# Shaping an antibody interface on a DUF2513 protein

The antibody Fv covered a mixed surface on a DUF2513 domain-containing protein from Chloroflexota: a helical face near the N-terminus, neighboring strands and a loop near the C-terminus. Charged side chains lay among hydrophobic ones.

Target: MKGPLDHPEARLLLAGLARGGRLRDARDLEGVKRVTFELDGEARAVSPEAVAALVAAGLIDSNKKFPSATYWLTEAGKRAAAARALPRQGPLNTD

Starting Fv: VH: QVQLKQSGPGLVQPSQSLSITCTVSGFSLTRFDVHWVRQSPGKGLEWLGVIWENGSTDYNTPFTSRLSINKDNSKSQVFFKMNSLQSNDTAIYYCARPLSFLPLALGYWGQGTLVTVSA VL: DILLTQSPVILSVSPGERVSFSCRASQSISNKLHWYQQRTNGSPRLLIKYATQSVDGIPSRFSGSGSGTDFTLSINSVESEDIADYYCQQSYSYPYTFGAGTKLELK

Structure prediction before any mutation:
Amino acid sequence: MKGPLDHPEARLLLAGLARGGRLRDARDLEGVKRVTFELDGEARAVSPEAVAALVAAGLIDSNKKFPSATYWLTEAGKRAAAARALPRQGPLNTD
Amino acid sequence: QVQLKQSGPGLVQPSQSLSITCTVSGFSLTRFDVHWVRQSPGKGLEWLGVIWENGSTDYNTPFTSRLSINKDNSKSQVFFKMNSLQSNDTAIYYCARPLSFLPLALGYWGQGTLVTVSA
Amino acid sequence: DILLTQSPVILSVSPGERVSFSCRASQSISNKLHWYQQRTNGSPRLLIKYATQSVDGIPSRFSGSGSGTDFTLSINSVESEDIADYYCQQSYSYPYTFGAGTKLELK
């Protein structure tokens, strides 16, 4: 496994965004940047390294707002998330 | 409420296949990945692979040629199949789900299935 | 693959004592380290996630510390129900890997 999809948290963030999840950064009261991911009413802190990996690969982009930003899938990100198609019924897994 | 229940223990002849069904409740297989981990005297706890919510799979390298994970979302079942078992494949096999959607710690585990490969 | 080395192999302590379990990673894994308890005939039970974060339903006597390569699980006052094997696991990269475990015994 190589690239940003070999990073477990980054891979799940990509899949979660494709499911309608929301990825945002914001600064807390002490000015520290916090990255959160929300899906199905649950919010979780996520590592900035995972976000950076997806940005560097061109799979997500942001509105670049201050003091908080929202991220979304690029067209490449949508294709990467979709590439995990369900296997056909049979004895072998697909890739 | 989250539960993963595994089919019972197995005795397997050398070079035969192992099949385990993990039946889940309290969550949807369309929303959560399911992982498989085994525990053996020789190698301890070993991650075997994962089936993702969309049905794609990833396997640990030593198992890629003989491991197959499938699922039926409507029946809430995950199917684990491993071919060409040898004596060192004797282990307790677990299905497990992450605590939350993100790829974090495995918060929910099946009861385990003891698989013995006869010498 | 990332190797996790746990030490010691066995810890023997009296009830009420503080105990610490060590896990060392072969490379930096940030905070992507999780701790599990396994009682005899039981499945693994998640105790601590992301090195230091509490898990709902786990007694507050369990805590975790560390980042990078050196991680510690602590029980601040051991109880008899804590007799078990303890494992660390990393989720920094695939494949996920586990340490070999530390057995906790009461004297």

Residues were numbered sequentially along each chain, not by an antibody convention. Every structure and outcome came from computation, with no laboratory measurement. Each round altered the parent sequence, the best design up to that point.

## Round 1

Light-chain glutamine 53, which had no steady target contact, was changed to glutamate. Predicted affinity rose, and the variant became the parent sequence. Glu53 formed a salt bridge with target Arg44, and light-chain Tyr50 settled against that arginine as the pose shifted. Pairing opposite charges probably supplied the gain.

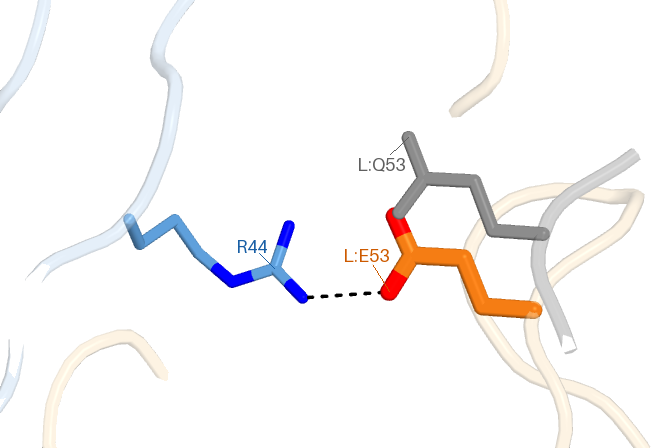
Light-chain glutamine 53 (gray) to glutamate (orange), with target Arg44 (blue). Dashes in these pictures mark polar contacts in a single prediction; the description keeps to bonds found in a majority of the models.

## Round 2

Heavy-chain tryptophan 52 went to phenylalanine, heavy-chain serine 56 to glycine, and light-chain asparagine 31 to aspartate. Trp52 had touched target Arg11 and Leu12, Ser56 had hydrogen-bonded to the target's Arg84 backbone, and Asn31 had no steady contact.

The combination was predicted to strengthen binding and was carried forward. In a shifted pose, Phe52 kept Arg11, Gly56 grazed Arg84 and Asp31 remained unengaged, while heavy-chain Asp58 lost its salt bridge to Arg11. These contacts did not explain the gain.

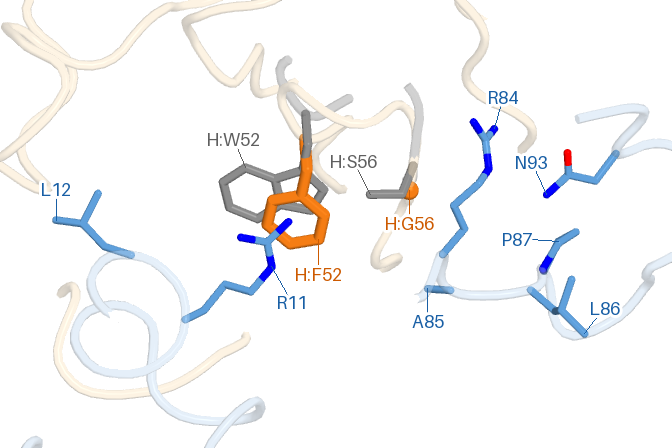
Heavy-chain tryptophan 52 to phenylalanine and serine 56 to glycine, with target Arg11, Leu12 and Arg84.

## Round 3

Heavy-chain arginine 31 was swapped to histidine. It had formed a salt bridge with target Asp40 and a backbone hydrogen bond to target Arg19, whose like charge lay close.

The model showed neither gain nor loss, so the parent sequence stood. His31 kept the hydrogen bond and rested against Arg19. Relief from repulsion may have offset the lost salt bridge.

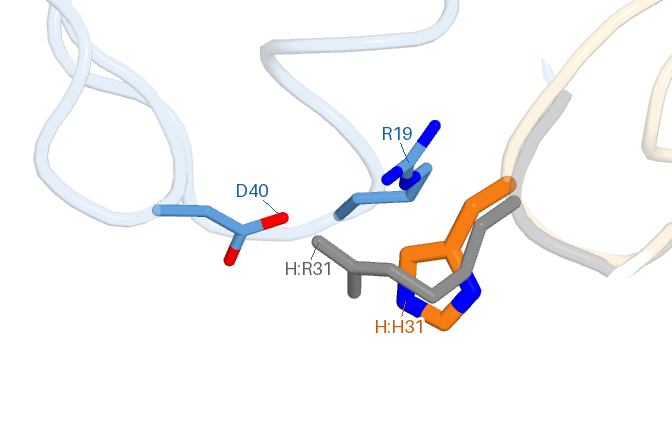
Heavy-chain arginine 31 to histidine, with target Arg19 and Asp40.

## Round 4

Heavy-chain asparagine 54, hydrogen-bonded to target Ala81, Ala83 and Arg84, was changed to arginine. Computed affinity fell, and the swap was discarded. Arg54 lay against target Ala85, and heavy-chain Gly56 gained a backbone bond there. That apparently could not replace the short amide's bonds to the target backbone.

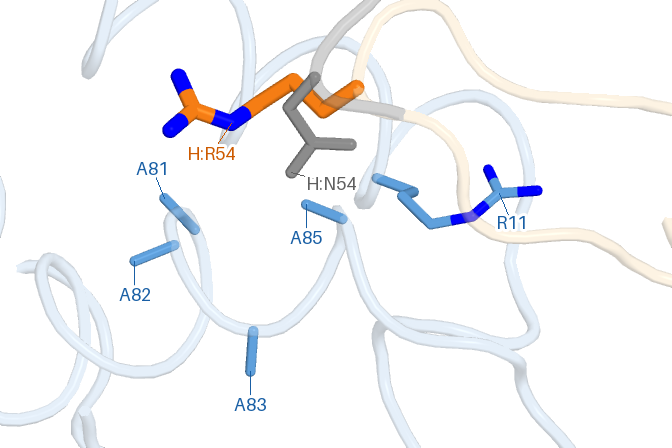
Heavy-chain asparagine 54 to arginine, with target Ala81, Ala83 and Ala85.

## Round 5

Heavy-chain phenylalanine 52 went to leucine, light-chain lysine 32 to arginine, and light-chain tyrosine 96 to asparagine. They had contacted target Arg11, Glu9 and Pro8, respectively.

The set was predicted to weaken binding greatly and was rejected. Leu52 still met Arg11, and Arg32 preserved the Glu9 salt bridge while reaching the target's Ala45 backbone, but Asn96 only brushed Pro8. Lost aromatic packing was a plausible, though unisolated, cause.

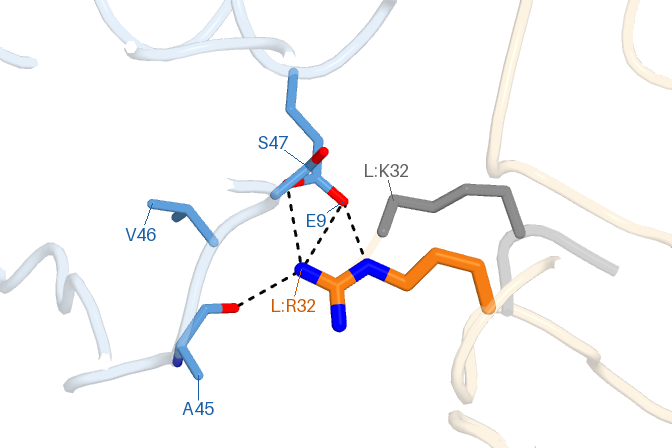
Light-chain lysine 32 to arginine, with target Glu9 and Ala45.

## Round 6

Heavy-chain glycine 56, which grazed target Arg84, was swapped to tyrosine. The variant was dropped as a weaker predicted binder. Tyr56 spread across target Ala83, Arg84, Ala85 and Pro87 and bonded to that loop's backbone, but light-chain Lys32 lost its packing against target Glu9. Local bulk may have disturbed the fit elsewhere.

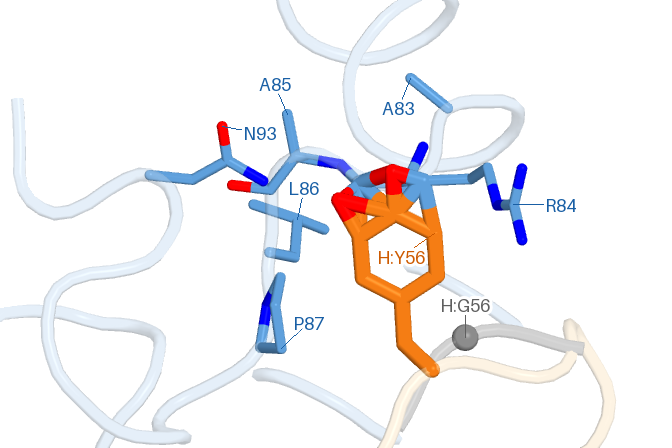
Heavy-chain glycine 56 to tyrosine, with target Ala83 through Pro87.

## Round 7

Heavy-chain threonine 57 went to valine, light-chain lysine 32 to phenylalanine, and light-chain glutamate 53 to arginine. Thr57 had skimmed target Ala85, while Lys32 and Glu53 had formed salt bridges with target Glu9 and Arg44.

Predicted affinity fell sharply, and the parent sequence stayed. Val57 skimmed target Leu86, Phe32 lay against Glu9 without a compensating charge, and Arg53 found no steady partner. The broken salt bridges probably contributed.

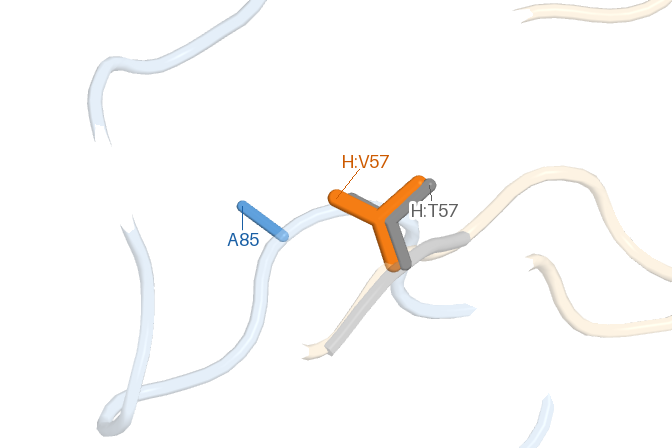
Heavy-chain threonine 57 to valine, with target Ala85.

## Round 8

Light-chain tyrosine 92, which rested against target His7, was changed to isoleucine. This was predicted to weaken binding and was not kept. Ile92 only brushed target His7 and Pro8, and light-chain Lys32 lost its packing against target Glu9. A flat ring seemed to suit the histidine better than a branched side chain.

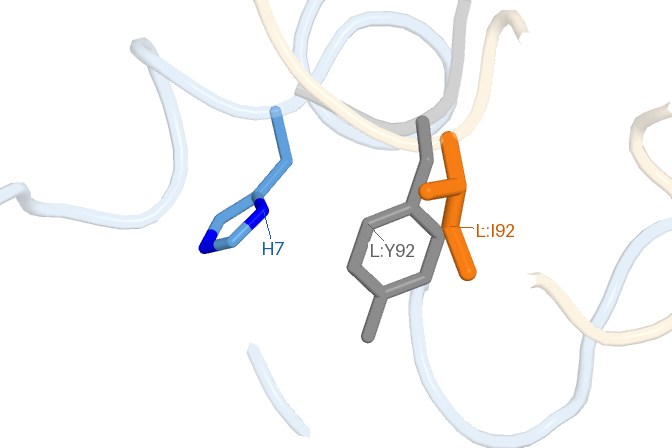
Light-chain tyrosine 92 to isoleucine, with target His7.

## Round 9

Heavy-chain glycine 55 went to valine, heavy-chain leucine 104 to glutamate, and light-chain tyrosine 50 to tryptophan. Gly55 had grazed target Arg84, Leu104 had covered target Pro8, Glu9 and Leu12, and Tyr50 had met target Arg44.

The variant was set aside, with poorer modeled binding. Val55 stayed peripheral and Trp50 retained Arg44. Glu104 bonded to the Glu9 backbone but traded hydrophobic contacts for a like-charge encounter, a likely liability.

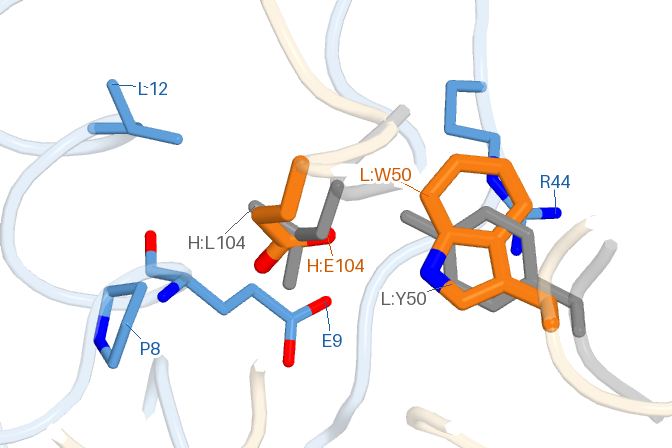
Heavy-chain leucine 104 to glutamate and light-chain tyrosine 50 to tryptophan, with target Pro8, Glu9, Leu12 and Arg44.

## Round 10

Light-chain tyrosine 50, lying against target Arg44, was swapped to serine. Computed affinity held about level, and the parent sequence was retained. Ser50 scarcely reached Arg44, and heavy-chain Leu102 lost contact with target Phe37. The ring apparently contributed little.

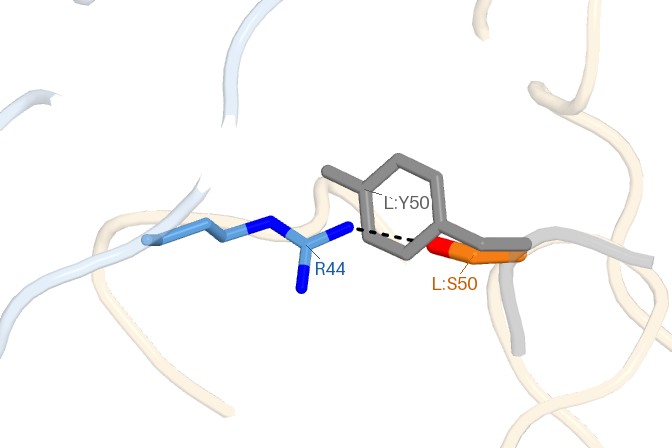
Light-chain tyrosine 50 to serine, with target Arg44.

## Round 11

Heavy-chain phenylalanine 101, which contacted target Phe37 and Leu39, was changed to leucine. The swap was predicted to strengthen binding and entered the parent sequence. Leu101 moved against target Asp40 and Glu42, and heavy-chain Leu102 picked up Leu39. Both leucines hydrogen-bonded to Glu42 through their backbones. The smaller side chain probably let the loop sit closer to the strand.

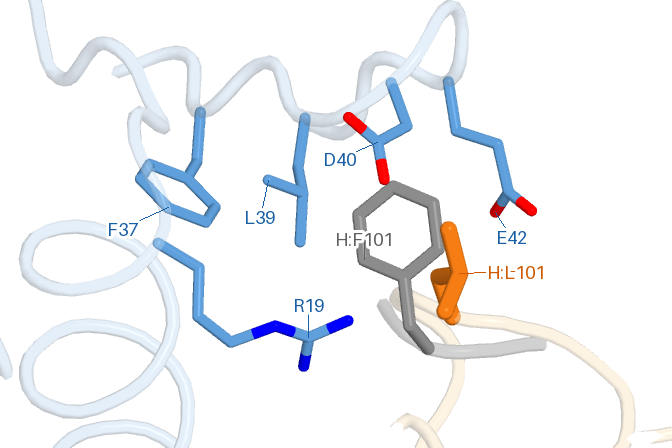
Heavy-chain phenylalanine 101 to leucine, with target Phe37, Leu39, Asp40 and Glu42.

## Round 12

Heavy-chain glutamate 53 went to leucine, heavy-chain glycine 56 to threonine, and light-chain tyrosine 94 to arginine. Glu53 had formed a salt bridge with target Arg11, Gly56 had grazed target Arg84, and Tyr94 had contacted target Asp6, Pro8 and Leu86.

The variant was rejected as a far weaker predicted binder. It could not be placed reliably, so its contacts were unknown. Removing an acid and adding a base near Arg11 may have hurt.

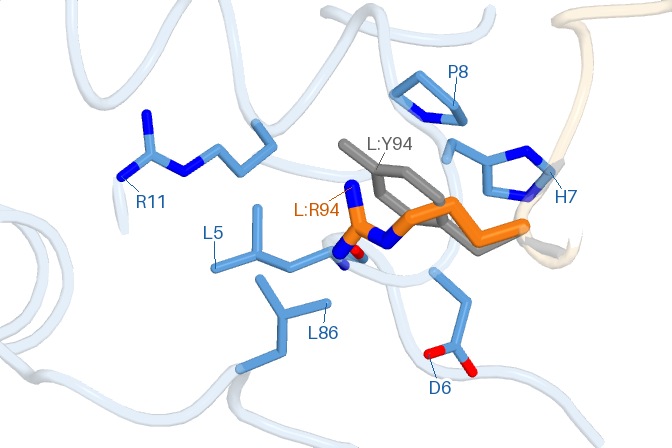
Light-chain tyrosine 94 to arginine, overlaid on the parent sequence's pose, with target Asp6, Pro8, Arg11 and Leu86.

## Round 13

Heavy-chain threonine 57 went to tryptophan, heavy-chain serine 100 to tyrosine, and light-chain tyrosine 92 to lysine. Thr57 had hydrogen-bonded to the target's Arg84 backbone, Ser100 to target Glu42, and Tyr92 to target His7 and Glu49.

Predicted affinity dropped steeply, and the swaps were abandoned. The pose shifted, and both new aromatics made only glancing contact. Lys92 formed a salt bridge with Glu49, apparently too little to replace the lost hydrogen bonds and His7 packing.

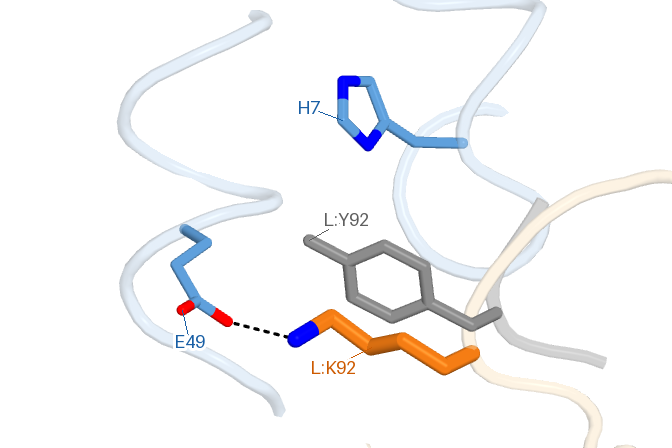
Light-chain tyrosine 92 to lysine, with target His7 and Glu49.

## Round 14

Heavy-chain leucine 102 went to tyrosine, heavy-chain proline 103 to tryptophan, and light-chain tyrosine 92 to arginine. Leu102 had nestled among target Phe37, Leu39 and Glu42 through Arg44, Pro103 had skimmed Glu42 and Arg44, and Tyr92 had engaged target His7 and Glu49.

The set was predicted to weaken binding greatly and was discarded. Tyr102 kept most contacts and Trp103 met Arg44, but heavy-chain Ser100 lost its Glu42 bond. Arg92 touched His7 without the tyrosine's hydrogen bonds. Crowding of the heavy-chain loop may have contributed.

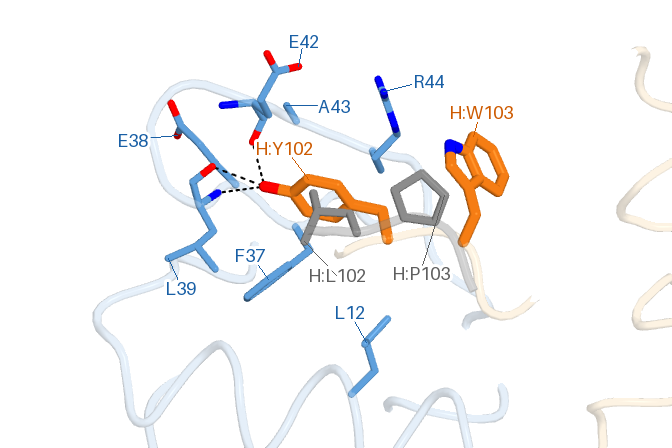
Heavy-chain leucine 102 to tyrosine and proline 103 to tryptophan, with target Phe37, Leu39, Glu42 and Arg44.

## Round 15

Heavy-chain phenylalanine 52 went to tryptophan, heavy-chain asparagine 54 to glycine, and light-chain serine 93 to aspartate. Phe52 had touched target Arg11 and Leu86, Asn54 had bonded to the target's Ala81 and Ala83 backbone, and Ser93 to target Lys2.

The variant was dropped for weaker modeled binding. The pose shifted, and Asp93 gained a salt bridge with Lys2, but Trp52 lost Leu86 and Gly54 lacked the amide's bonds. A looser hold on the C-terminal loop probably outweighed the new pairing.

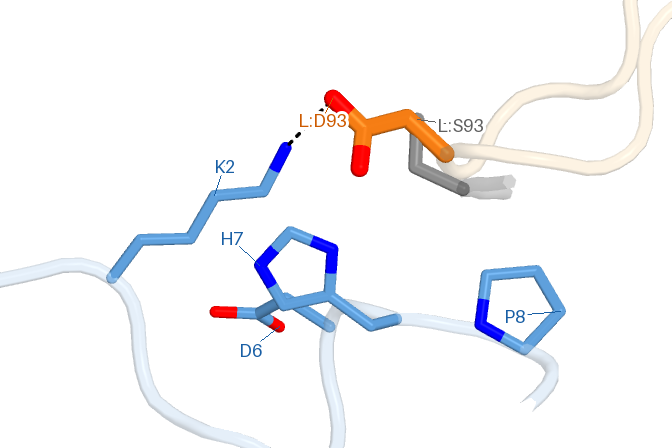
Light-chain serine 93 to aspartate, with target Lys2 and His7.

## Round 16

Heavy-chain glycine 55 went to phenylalanine, heavy-chain leucine 101 to lysine, and light-chain tyrosine 94 to histidine. Gly55 had grazed target Arg84, Leu101 had met target Asp40 and Glu42, and Tyr94 had contacted target Asp6, Pro8 and Leu86.

Computed affinity fell sharply, leaving the parent sequence in place. Phe55 found no steady partner, His94 retained only Pro8, and Lys101 paired with Asp40 but approached positively charged target Arg19. Lost packing and repulsion may both have counted.

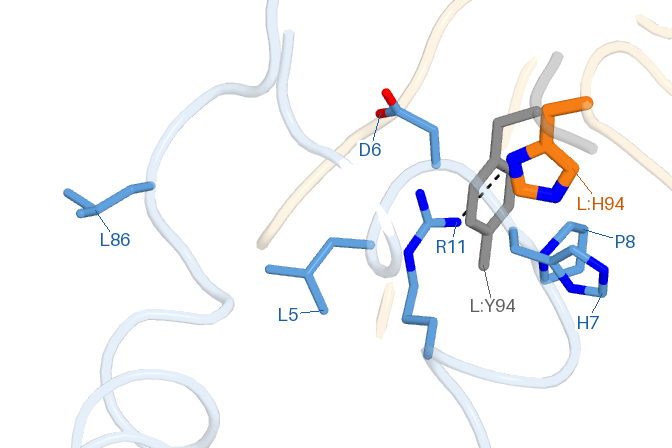
Light-chain tyrosine 94 to histidine, with target Asp6, Pro8 and Leu86.

## The resulting design

The best design came from round 11, carrying heavy-chain Phe52, Gly56 and Leu101 with light-chain Asp31 and Glu53. It was predicted to bind far better than the starting Fv, through a confidently modeled interface.

Final Fv: VH: QVQLKQSGPGLVQPSQSLSITCTVSGFSLTRFDVHWVRQSPGKGLEWLGVIFENGGTDYNTPFTSRLSINKDNSKSQVFFKMNSLQSNDTAIYYCARPLSLLPLALGYWGQGTLVTVSA VL: DILLTQSPVILSVSPGERVSFSCRASQSISDKLHWYQQRTNGSPRLLIKYATESVDGIPSRFSGSGSGTDFTLSINSVESEDIADYYCQQSYSYPYTFGAGTKLELK

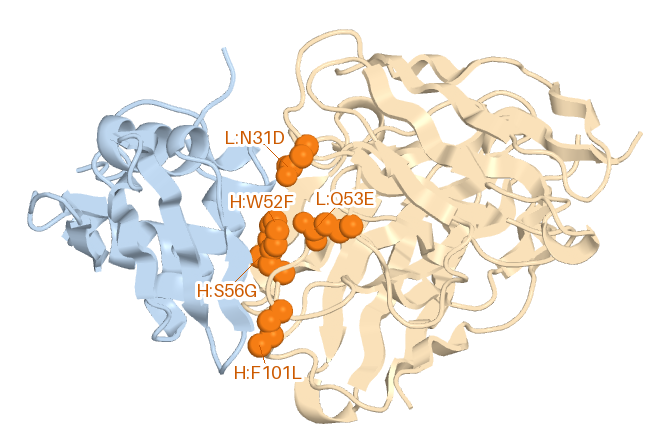
The final complex, with the target pale blue, the binder pale orange and side chains differing from the start as orange spheres.

## What the predictions favored

Single swaps gave the clearest guidance. They favored an acid at light-chain 53 facing target Arg44, leucine over phenylalanine at heavy-chain 101 beside target Glu42, a short amide at heavy-chain 54 for the target backbone, and tyrosine at light-chain 92 against target His7. Glycine outperformed tyrosine at heavy-chain 56, while heavy-chain 31 tolerated histidine and light-chain 50 tolerated serine.

Combined swaps suggested, less certainly, keeping light-chain Tyr94 and Tyr96 around target Pro8, heavy-chain Leu102 and Leu104 on the hydrophobic patches, and heavy-chain Phe52 against target Arg11. They also supported pairing light-chain Lys32 with target Glu9 and heavy-chain Glu53 with Arg11. The changes to avoid were added bulk in the heavy-chain loops, like charges brought together, and new salt bridges bought at the expense of existing packing and hydrogen bonds.